Redesigning a minibinder against a Staphylococcus head-tail connector protein

The target was a head-tail connector protein from Staphylococcus, or possibly one domain of it: MLTLELEDVKDRLRIDHDFDDDEIEGLIIASEQQVQGAVSGYGKADAFYEENMLYRLAVINQVGHHYENRSSSSQFAKHDVPHSSLALIQSLRGAYAVWKLDASNTE

The starting design was an 80-residue minibinder: SDEKMEKLNKLMDKLMDALDELEEADEDEKEKIRKKIKKLARKLYNIAQEILEEDEGEDEEYREALREFKIDIQKIRQKL

A model of the two together, with the target as the first chain:
Amino acid sequence: MLTLELEDVKDRLRIDHDFDDDEIEGLIIASEQQVQGAVSGYGKADAFYEENMLYRLAVINQVGHHYENRSSSSQFAKHDVPHSSLALIQSLRGAYAVWKLDASNTE
Amino acid sequence: SDEKMEKLNKLMDKLMDALDELEEADEDEKEKIRKKIKKLARKLYNIAQEILEEDEGEDEEYREALREFKIDIQKIRQKL
């Protein structure tokens, strides 16, 4: 499945420069791998993630969190994962389980 | 609470593994695995409800995600 686009992620995070593009691209790839790994396993369920707004929200939140926390001068937000992101992952896992059962039952 | 969310995560790991077992199982073993999944789903529903009752002051995005989770857990039970 196609990953999230760099410029769309930058727009959602309100990043209006190009200085960190290589870093952000790396964070997008890592965050998509982490979220998919927690839900289905990477590369196993591309159709579930296609145009999935809950998944996009979860990935963008992770990218934004890591990008903000990579700053050496940050005094406030050295968080692992936002509290709502943990609940989002569990909701995705529930939705994925339903999606899998629906696919299995229609075969 | 963070402890209950961690317990929910571990139970969900077990449910996801059991769903994979169900898919690969011989027909004569499937009903035993379905019963296992139903027990896990009941525990997951209850702990999600406990979290919602304890964390009434949490943000609405967090709470809505748990409500959707409970709905999906019941759907899993119905689809077995």
């Amino acid at each position: 499945m196609l990953t999230l686009e760099l410029e769309d992620v930058k727009d959602r995070l309100r990043i209006d420069h190009d200085f960190d593009d290589d870093e952000i691209e790396g964070l997008i790839i890592a965050s998509e791998q982490q979220v998919q790994g927690a839900v289905s396993g990477y590369g196993k369920a591309d159709a579930f993630y296609e145009e999935n707004m809950l998944y996009r929200l979860a990935v963008i939140n992770q990218v934004g969190h890591h990008y903000e926390n990579r700053s050496s001068s940050s005094q406030f937000a050295k968080h692992d994962v936002p509290h709502s992101s943990l609940a989002l992952i569990q909701s995705l896992r529930g939705a994925y389980a339903v999606w899998k059962l629906d696919a299995s039952n229609t075969e | 609470s963070d402890e209950k969310m961690e317990k929910l995560n571990k139970l969900m790991d077990k449910l996801m593994d059991a769903l994979d077992e169900l898919e690969e199982a011989d027909e004569d073993e499937k009903e035993k695995i379905r019963k296992k999944i139903k027990k896990l789903a009941r525990k997951l529903y209850n702990i999600a409800q406990e979290i919602l009752e304890e964390d009434e002051g949490e943000d609405e995005e967090y709470r809505e995600a748990l409500r959707e989770f409970k709905i999906d857990i019941q759907k899993i039970r119905q689809k077995l």

The site was a largely helical surface of the target, running mainly from His83 to Asp102. Small residues such as Ala87, Gly94 and Ala97 lay among polar Gln90 and Ser91, hydrophobic Val98 and Leu101, and charged Arg93, Lys100 and Asp102. The binder laid its first and third helices along this surface. Below, residues numbered above 80 are the target's, and the rest are the binder's unless marked otherwise.

Nothing was measured in a laboratory; all structures and outcomes were computed. Each step was compared with the parent, meaning the best design up to that point.

Step 1. The changes p.Tyr62Leu/p.Ile76Phe lay toward opposite ends of helix 3, where Tyr62 had packed against target His83 and Ala87, and Ile76 against Ala97 and Leu101. Predicted binding went down sharply, and the parent was kept. Both new residues retained those partners, but Asp72 lost its hydrogen bond to the Ala95 backbone and its contact with Val98. The bulkier phenylalanine may have displaced the helix, although the pair did not isolate it.

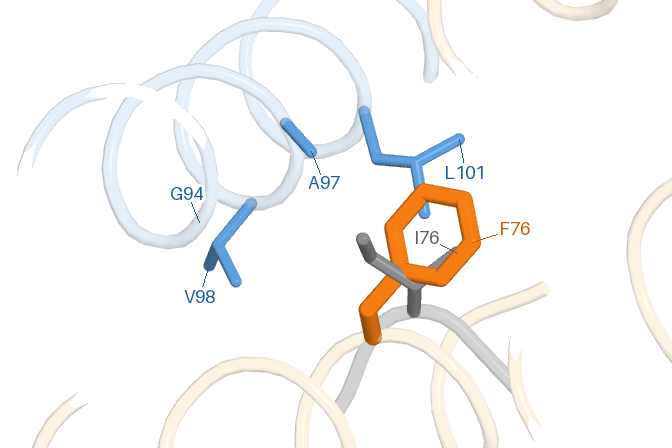
The p.Ile76Phe change near target Gly94, Ala97, Val98 and Leu101, with the old side chain gray, the new one orange and target residues blue. Only one of the repeated predictions is pictured each time, with dashes for its possible hydrogen bonds; only those that persist from model to model count as bonds in the text.

Step 2. In p.Met12Phe/p.Asp72Val, Met12 of helix 1 had rested against target Arg93, while Asp72 of helix 3 had touched Gly94 and Val98 and hydrogen-bonded to the Ala95 backbone. The variant was predicted to be far less able to bind and was dropped. It could not be placed reliably on the target, so its contacts were unknown. A rigid ring at 12 or a branched, nonpolar side chain at 72 could have been responsible.

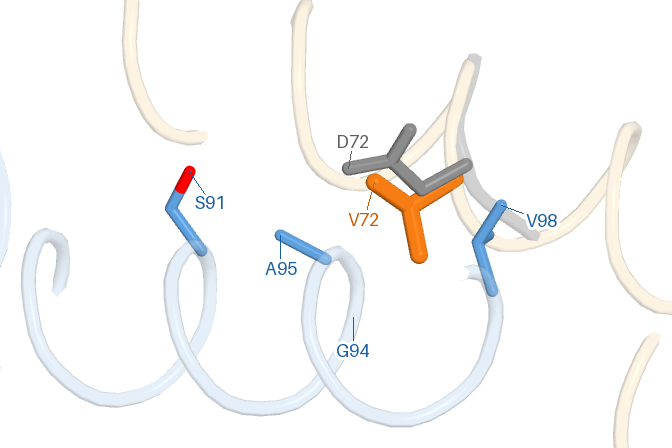
The p.Asp72Val change near target Ser91, Gly94, Ala95 and Val98, with the variant laid onto the parent's pose.

Step 3. The change p.Asp59Glu lengthened a loop residue that had only grazed target Ser84. In silico it looked neutral, and the parent stayed. Glu59 brushed Pro82 instead, suggesting that this acid lay too near the rim for its length to matter.

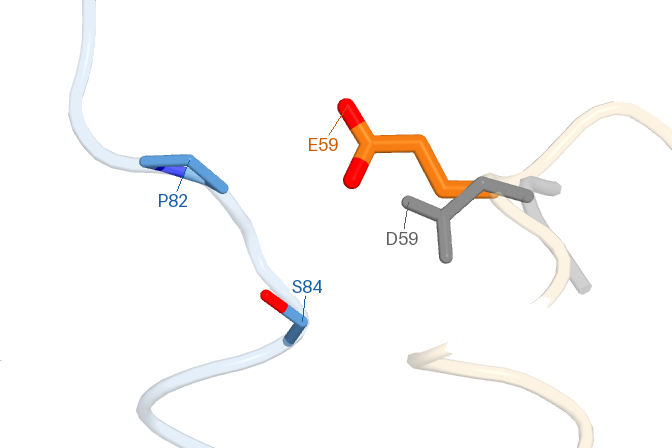
The p.Asp59Glu change beside target Pro82 and Ser84.

Step 4. Before p.Asn9His/p.Lys79Arg, Asn9 of helix 1 had hydrogen-bonded to target Gln90 and Arg93, and Lys79 of helix 3 had packed on Val98, Leu101 and Asp102, forming a salt bridge with the last. Computed binding stayed put, so neither change was adopted. His9 still bonded to Gln90 and reached Arg93 through a backbone hydrogen bond, while Arg79 lost Leu101 but kept the bridge. Each replacement apparently preserved the essential chemistry.

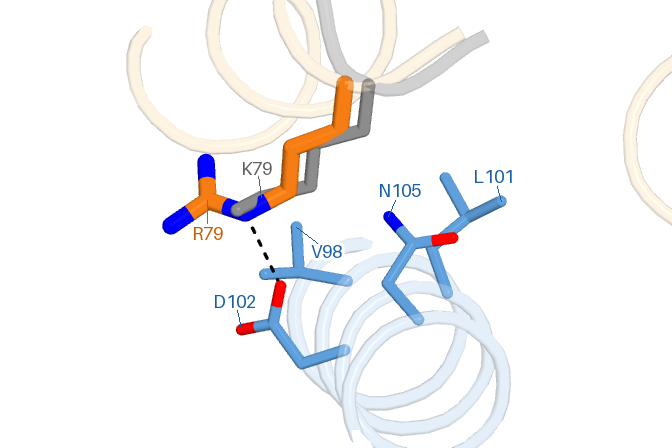
The p.Lys79Arg change near target Val98, Leu101, Asp102 and Asn105.

Step 5. The pair p.Tyr62Gln/p.Leu80Tyr replaced the ring lying against target His83 and Ala87, and the terminal leucine, which had no stable contact. The variant was expected to bind far less well and was discarded. Gln62 and Tyr80 only skimmed the target. Despite new packing by Met16 and Phe69, Lys75 and Lys79 left Val98. Helix 3 seemed to have loosened at both ends, through either change or both.

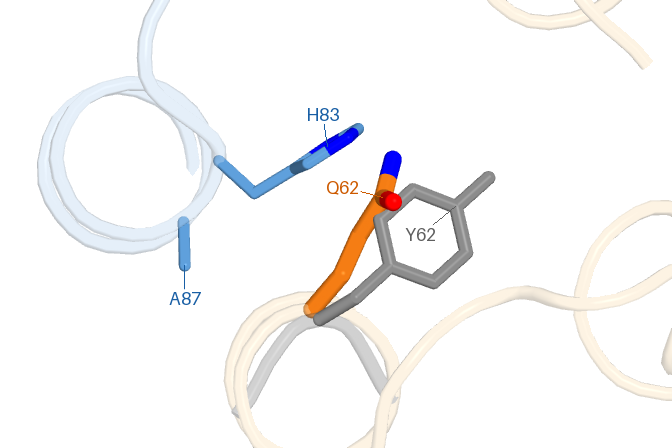
The p.Tyr62Gln change near target His83 and Ala87, with the parent laid onto the new pose.

Step 6. With p.Glu68Asn/p.Asp72Asn, two acids in the middle of helix 3 became amides. Glu68 had grazed target Ser91, and Asp72 had lain on Gly94 and Val98, bonded to the Ala95 backbone. The pair looked like an upgrade in silico and became the parent. Asn68 still only grazed Ser91, but Asn72 bonded to the Ser91 backbone and packed on Gly94 and Ala95, while Leu66 reached Ala87. Neutral groups were probably easier to bury against this uncharged stretch, though neither change could be credited alone.

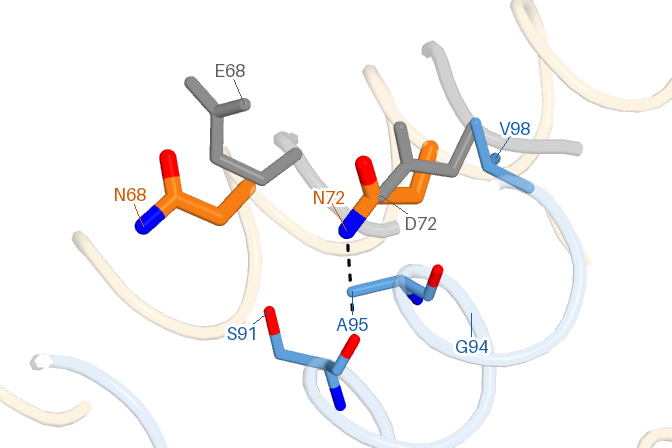
The p.Glu68Asn/p.Asp72Asn changes facing target Ser91, Gly94, Ala95 and Val98.

Step 7. In p.Glu23Tyr/p.Asn72Ser, Glu23 of helix 1 had formed a salt bridge with target Lys100, and Asn72 had held the contacts just described. Predicted binding held level, and the parent was retained. Tyr23 merely brushed Ser104, Ser72 kept only Gly94, and Met5 gained packing on Ala87. Neither the bridge nor the backbone bond seemed essential, and being small, polar and uncharged may have been enough at 72.

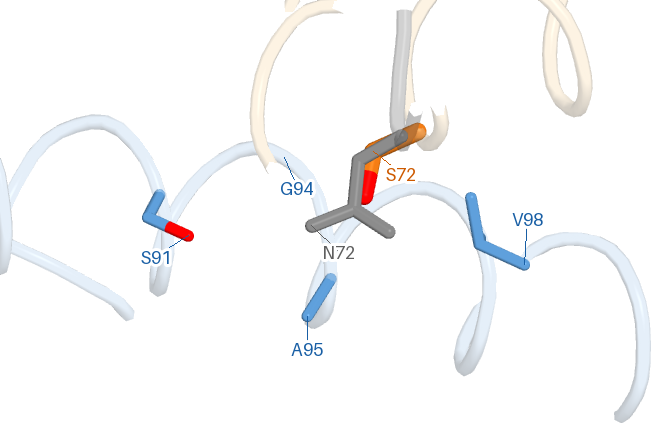
The p.Asn72Ser change facing target Ser91, Gly94, Ala95 and Val98.

Step 8. The change p.Asn9Ser shortened the helix 1 residue bonded to target Gln90 and Arg93. The variant was predicted to be just as able to bind and was not adopted. Ser9 scarcely reached either partner, and the Glu23 bridge to Lys100 also lapsed. Such exposed polar contacts probably added little, since water could replace them.

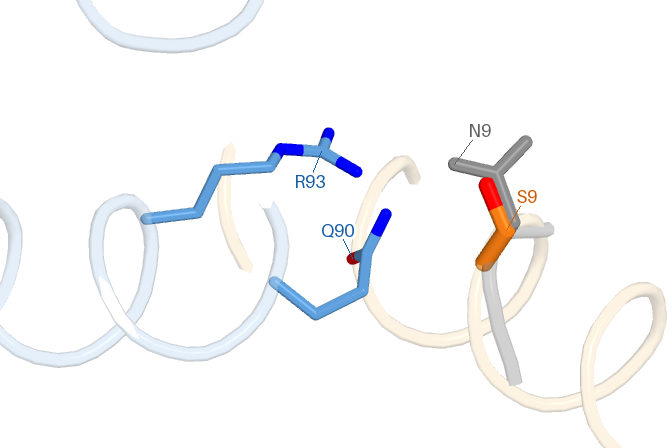
The p.Asn9Ser change beside target Gln90 and Arg93.

Step 9. Near the start of helix 1, p.Met5Tyr replaced a methionine in slight contact with target Ala87. In silico it looked like a downgrade, and the parent stood. Tyr5 packed on Leu86, but Glu61 lost its hydrogen bond to target Asn61 and its packing on Ser84. The stiff ring may have made its contact at the cost of shifting the neighboring end of helix 3.

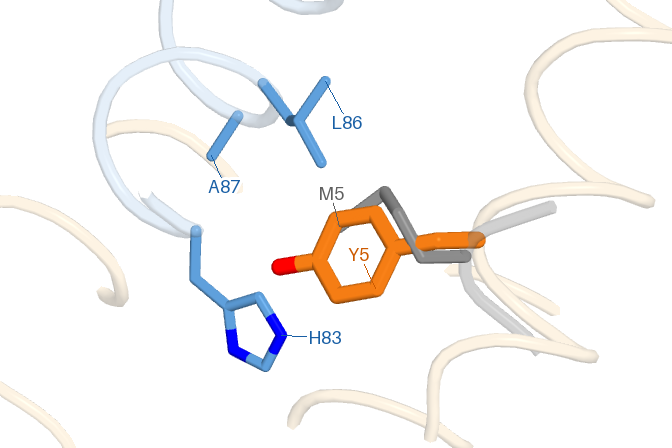
The p.Met5Tyr change near target His83, Leu86 and Ala87.

Step 10. The change p.Leu8Gly removed a helix 1 side chain that had packed against target Gln90. Modelled binding went down, so Leu8 stayed. Gly8 made no lasting contact. Asn9 and Met12 closed on Gln90, but Asn9 lost its bond to Arg93, and Glu61 again left target Asn61 and Ser84. Glycine probably left a gap and also made the helix less stable.

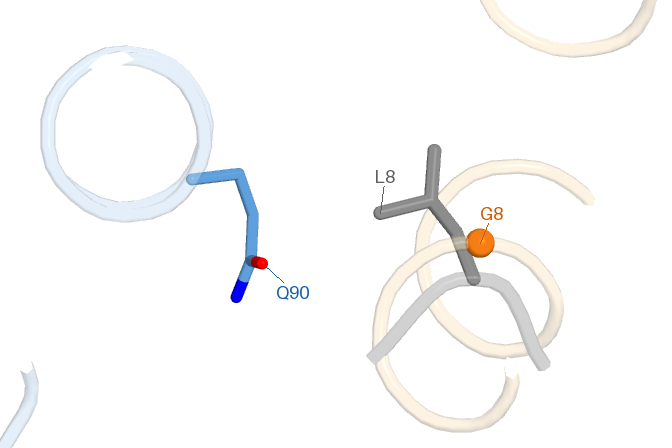
The p.Leu8Gly change opposite target Gln90.

Step 11. The change p.Glu64Met replaced a helix 3 acid that had no persistent contact with the target. The variant was predicted to be better able to bind and became the parent. Met64 made no steady contact either. Elsewhere, Met5 gained Leu86, Met16 moved from Tyr96 to Ala97, and Phe69 formed a backbone hydrogen bond with Ser91. The effect was presumably indirect, perhaps through reduced negative charge near an acidic target, but the contacts did not establish a cause.

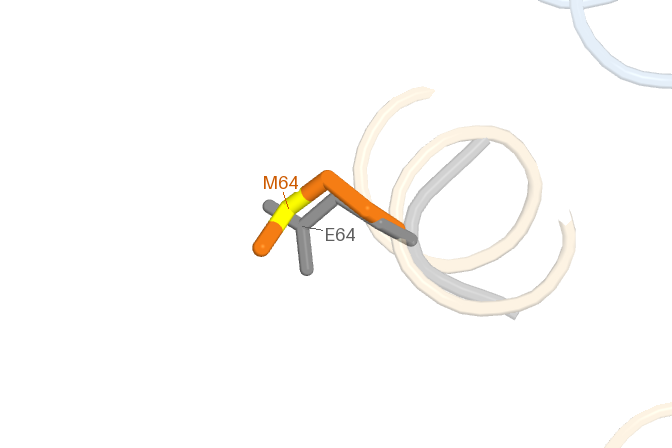
The p.Glu64Met change, with no target residue close enough to be drawn.

Step 12. Before p.Leu8Met/p.Leu66Phe, Leu8 of helix 1 had packed on target Gln90, and Leu66 of helix 3 on Ala87. The pair looked like a large downgrade in silico and was rejected. Both partners were kept, and Met16, Leu19 and Phe69 gained packing, but Asn68, Phe69 and Asn72 all lost the hydrogen bonds to Ser91 that they made in the parent. The larger ring at 66 may have pried helix 3 away, though Met8 could not be excluded.

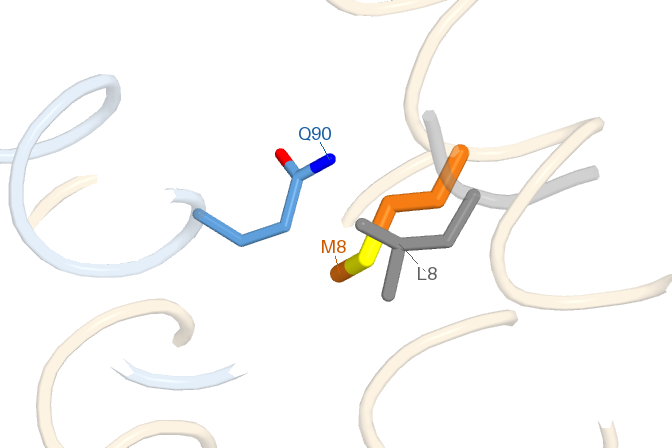
The p.Leu8Met change opposite target Gln90.

Step 13. The change p.Tyr62Leu was next made alone, where the tyrosine now packed on target His83, Ser84 and Ala87. Predicted binding stayed put, as did the parent. Leu62 kept His83 and Ser84, and Met5 also reached His83. The ring therefore seemed dispensable, which pointed to Phe76 as the likelier cause in step 1, although the parent had changed since then.

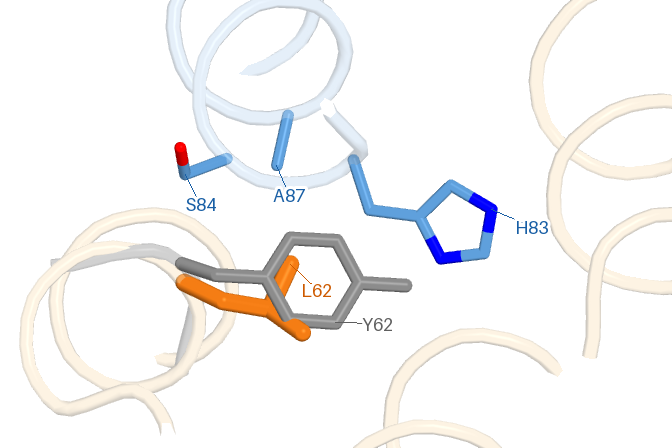
The p.Tyr62Leu change near target His83, Ser84 and Ala87.

Step 14. The pair p.Asn9Ser/p.Tyr45Thr altered the partner of target Gln90 and Arg93, along with a helix 2 tyrosine that had no stable target contact. The variant was expected to bind as well as the parent and was not kept. Ser9 again only brushed its partners, and Thr45 stayed out of the interface, consistent with neither position contributing much.

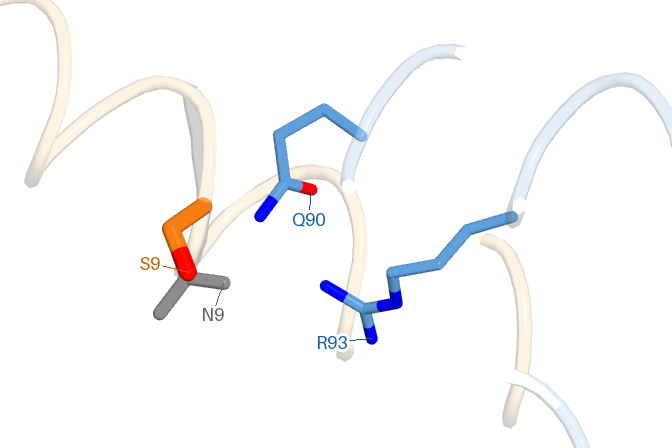
The p.Asn9Ser change near target Gln90 and Arg93.

Step 15. In p.Asn9Ser/p.Met16Phe, the same shortening at 9 accompanied replacement of Met16, which had lain on target Arg93 and Ala97. The modelled result looked even, and the parent remained. Ser9 made a backbone hydrogen bond with Arg93. Phe16 kept the methionine's partners and added Tyr96, while Met5 lost Leu86. This part of helix 1 evidently had room for a ring but gained little from one.

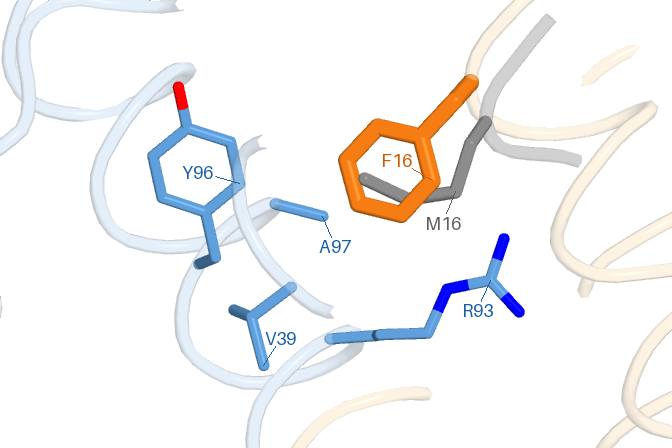
The p.Met16Phe change near target Val39, Arg93, Tyr96 and Ala97.

Step 16. The pair p.Tyr62Leu/p.Ile76Val trimmed the helix 3 residues covering target His83, Ser84 and Ala87 at one end, and Ala97 and Leu101 at the other. Computed binding was essentially unchanged, and neither change was carried forward. Leu62 behaved as in step 13, Val76 kept its partners, and Leu19 and Leu80 gained packing nearby. Set beside step 1, this suggested that position 76 tolerated a smaller side chain more readily than a larger one.

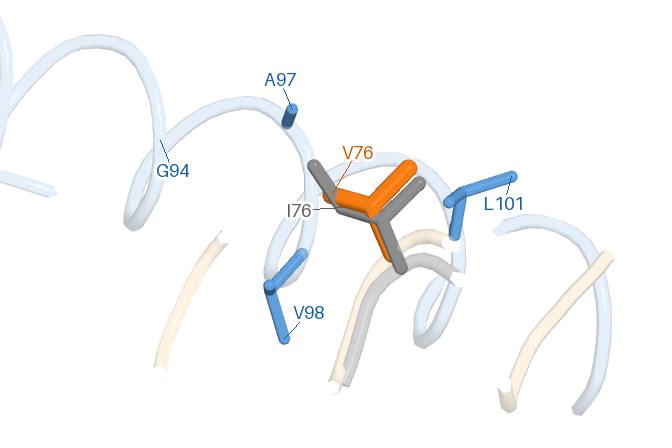
The p.Ile76Val change near target Gly94, Ala97, Val98 and Leu101.

Step 17. Before p.Asp59Glu/p.Tyr62Arg, loop residue Asp59 had grazed target Ser84, and Tyr62 had covered His83, Ser84 and Ala87. The variant was predicted to be equally able to bind, leaving the parent in place. Glu59 remained marginal, while Arg62 packed on His83 and Ser84 and hydrogen-bonded to His83. Its long stem probably supplied packing as leucine had, which glutamine had scarcely done in step 5.

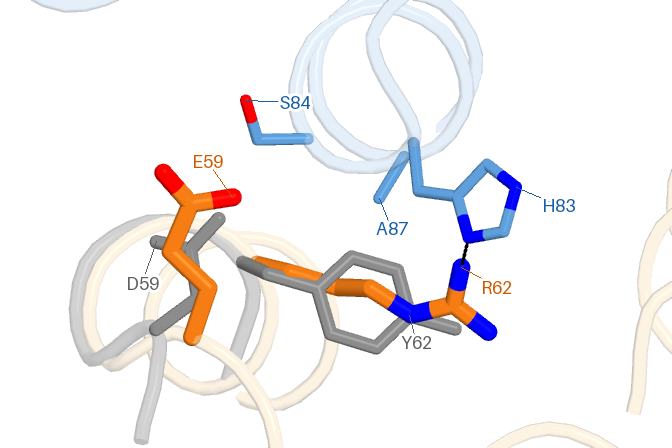
The p.Asp59Glu/p.Tyr62Arg changes near target His83, Ser84 and Ala87.

Step 18. In p.Leu19Arg/p.Glu61Thr, Leu19 of helix 1 had packed on target Leu101, and Glu61 of helix 3 had bonded to target Asn61 and touched Ser84. In silico the pair made no real difference and was not adopted. Arg19 packed on Lys100 and Leu101 and bonded to Ser104 and the Lys100 backbone, but Asp20 lost its salt bridge to Lys100. Thr61 gave up its hydrogen bond and packed on Ser84 and Leu88. Gains and losses may have cancelled.

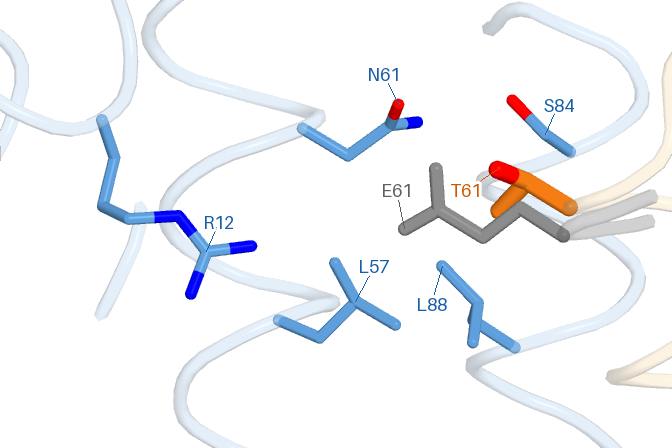
The p.Glu61Thr change near target Arg12, Leu57, Asn61, Ser84 and Leu88.

Step 19. The pair p.Met5Asn/p.Met12Ser made two helix 1 residues small and polar. Met5 had packed on target Leu86 and Ala87, and Met12 on Arg93. Predicted binding fell steeply, and the parent was kept. Asn5 had no firm contact. Ser12 hydrogen-bonded to Gln90 and Arg93, but Asn9 lost its bond to Arg93, and Asn68 its bond to Ser91. The new bonds apparently could not replace hydrophobic packing, though each methionine's share was unresolved.

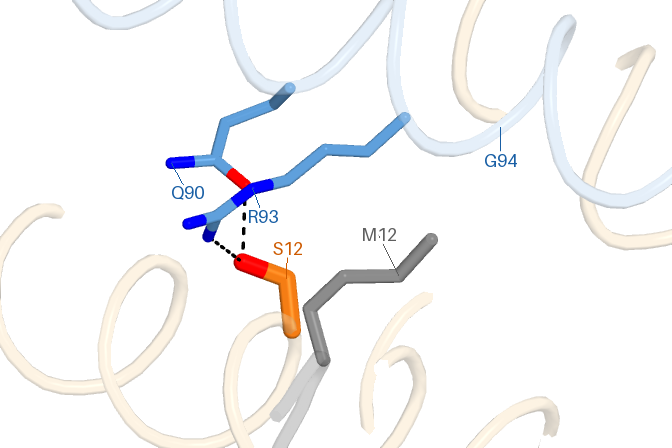
The p.Met12Ser change near target Gln90, Arg93 and Gly94.

The best design overall was that of step 11, carrying p.Glu64Met/p.Glu68Asn/p.Asp72Asn. It had a confidently modelled interface and was predicted to bind far better than the starting design: SDEKMEKLNKLMDKLMDALDELEEADEDEKEKIRKKIKKLARKLYNIAQEILEEDEGEDEEYRMALRNFKINIQKIRQKL

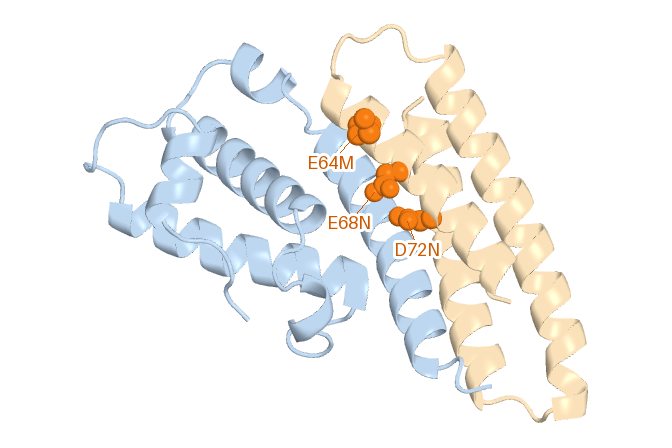
The final complex, with the target pale blue, the binder pale orange and side chains that differ from the start shown as orange spheres.

Taken together, the predictions favored a helix 3 lying close against target Ala87, Ser91, Gly94 and Ala95, with fewer acids along its middle. Both gains removed negative charge there: methionine at 64, and asparagines at 68 and 72 that bonded to Ser91 in the final model. Serine also appeared to serve at 72. Ala65, Leu66 and Phe69 supplied packing around Ala87 to Ser91, and a compact aliphatic residue at 76 covered Ala97 and Leu101. Position 62 accepted tyrosine, leucine or arginine, each able to pack on His83.

On helix 1, the predictions favored methionine at 5 and 12 and leucine at 8, set against target Leu86, Ala87, Gln90 and Arg93, with methionine or phenylalanine at 16. Asp13 and Asp20 paired with Arg93 and Lys100, and lysine or arginine at 79 with Asp102, although the value of these bridges was never isolated. Positions 9 and 59 were permissive.

The predictions argued against tyrosine at 5 and glycine at 8. Less certainly, because they came in pairs, they also disfavored phenylalanine at 12, 66 or 76, valine at 72, methionine at 8, glutamine at 62, tyrosine at 80, and small polar residues at 5 and 12. Close packing with uncharged polar groups facing the center of the site fared better in the models than added bulk or extra hydrogen bonds at its rim.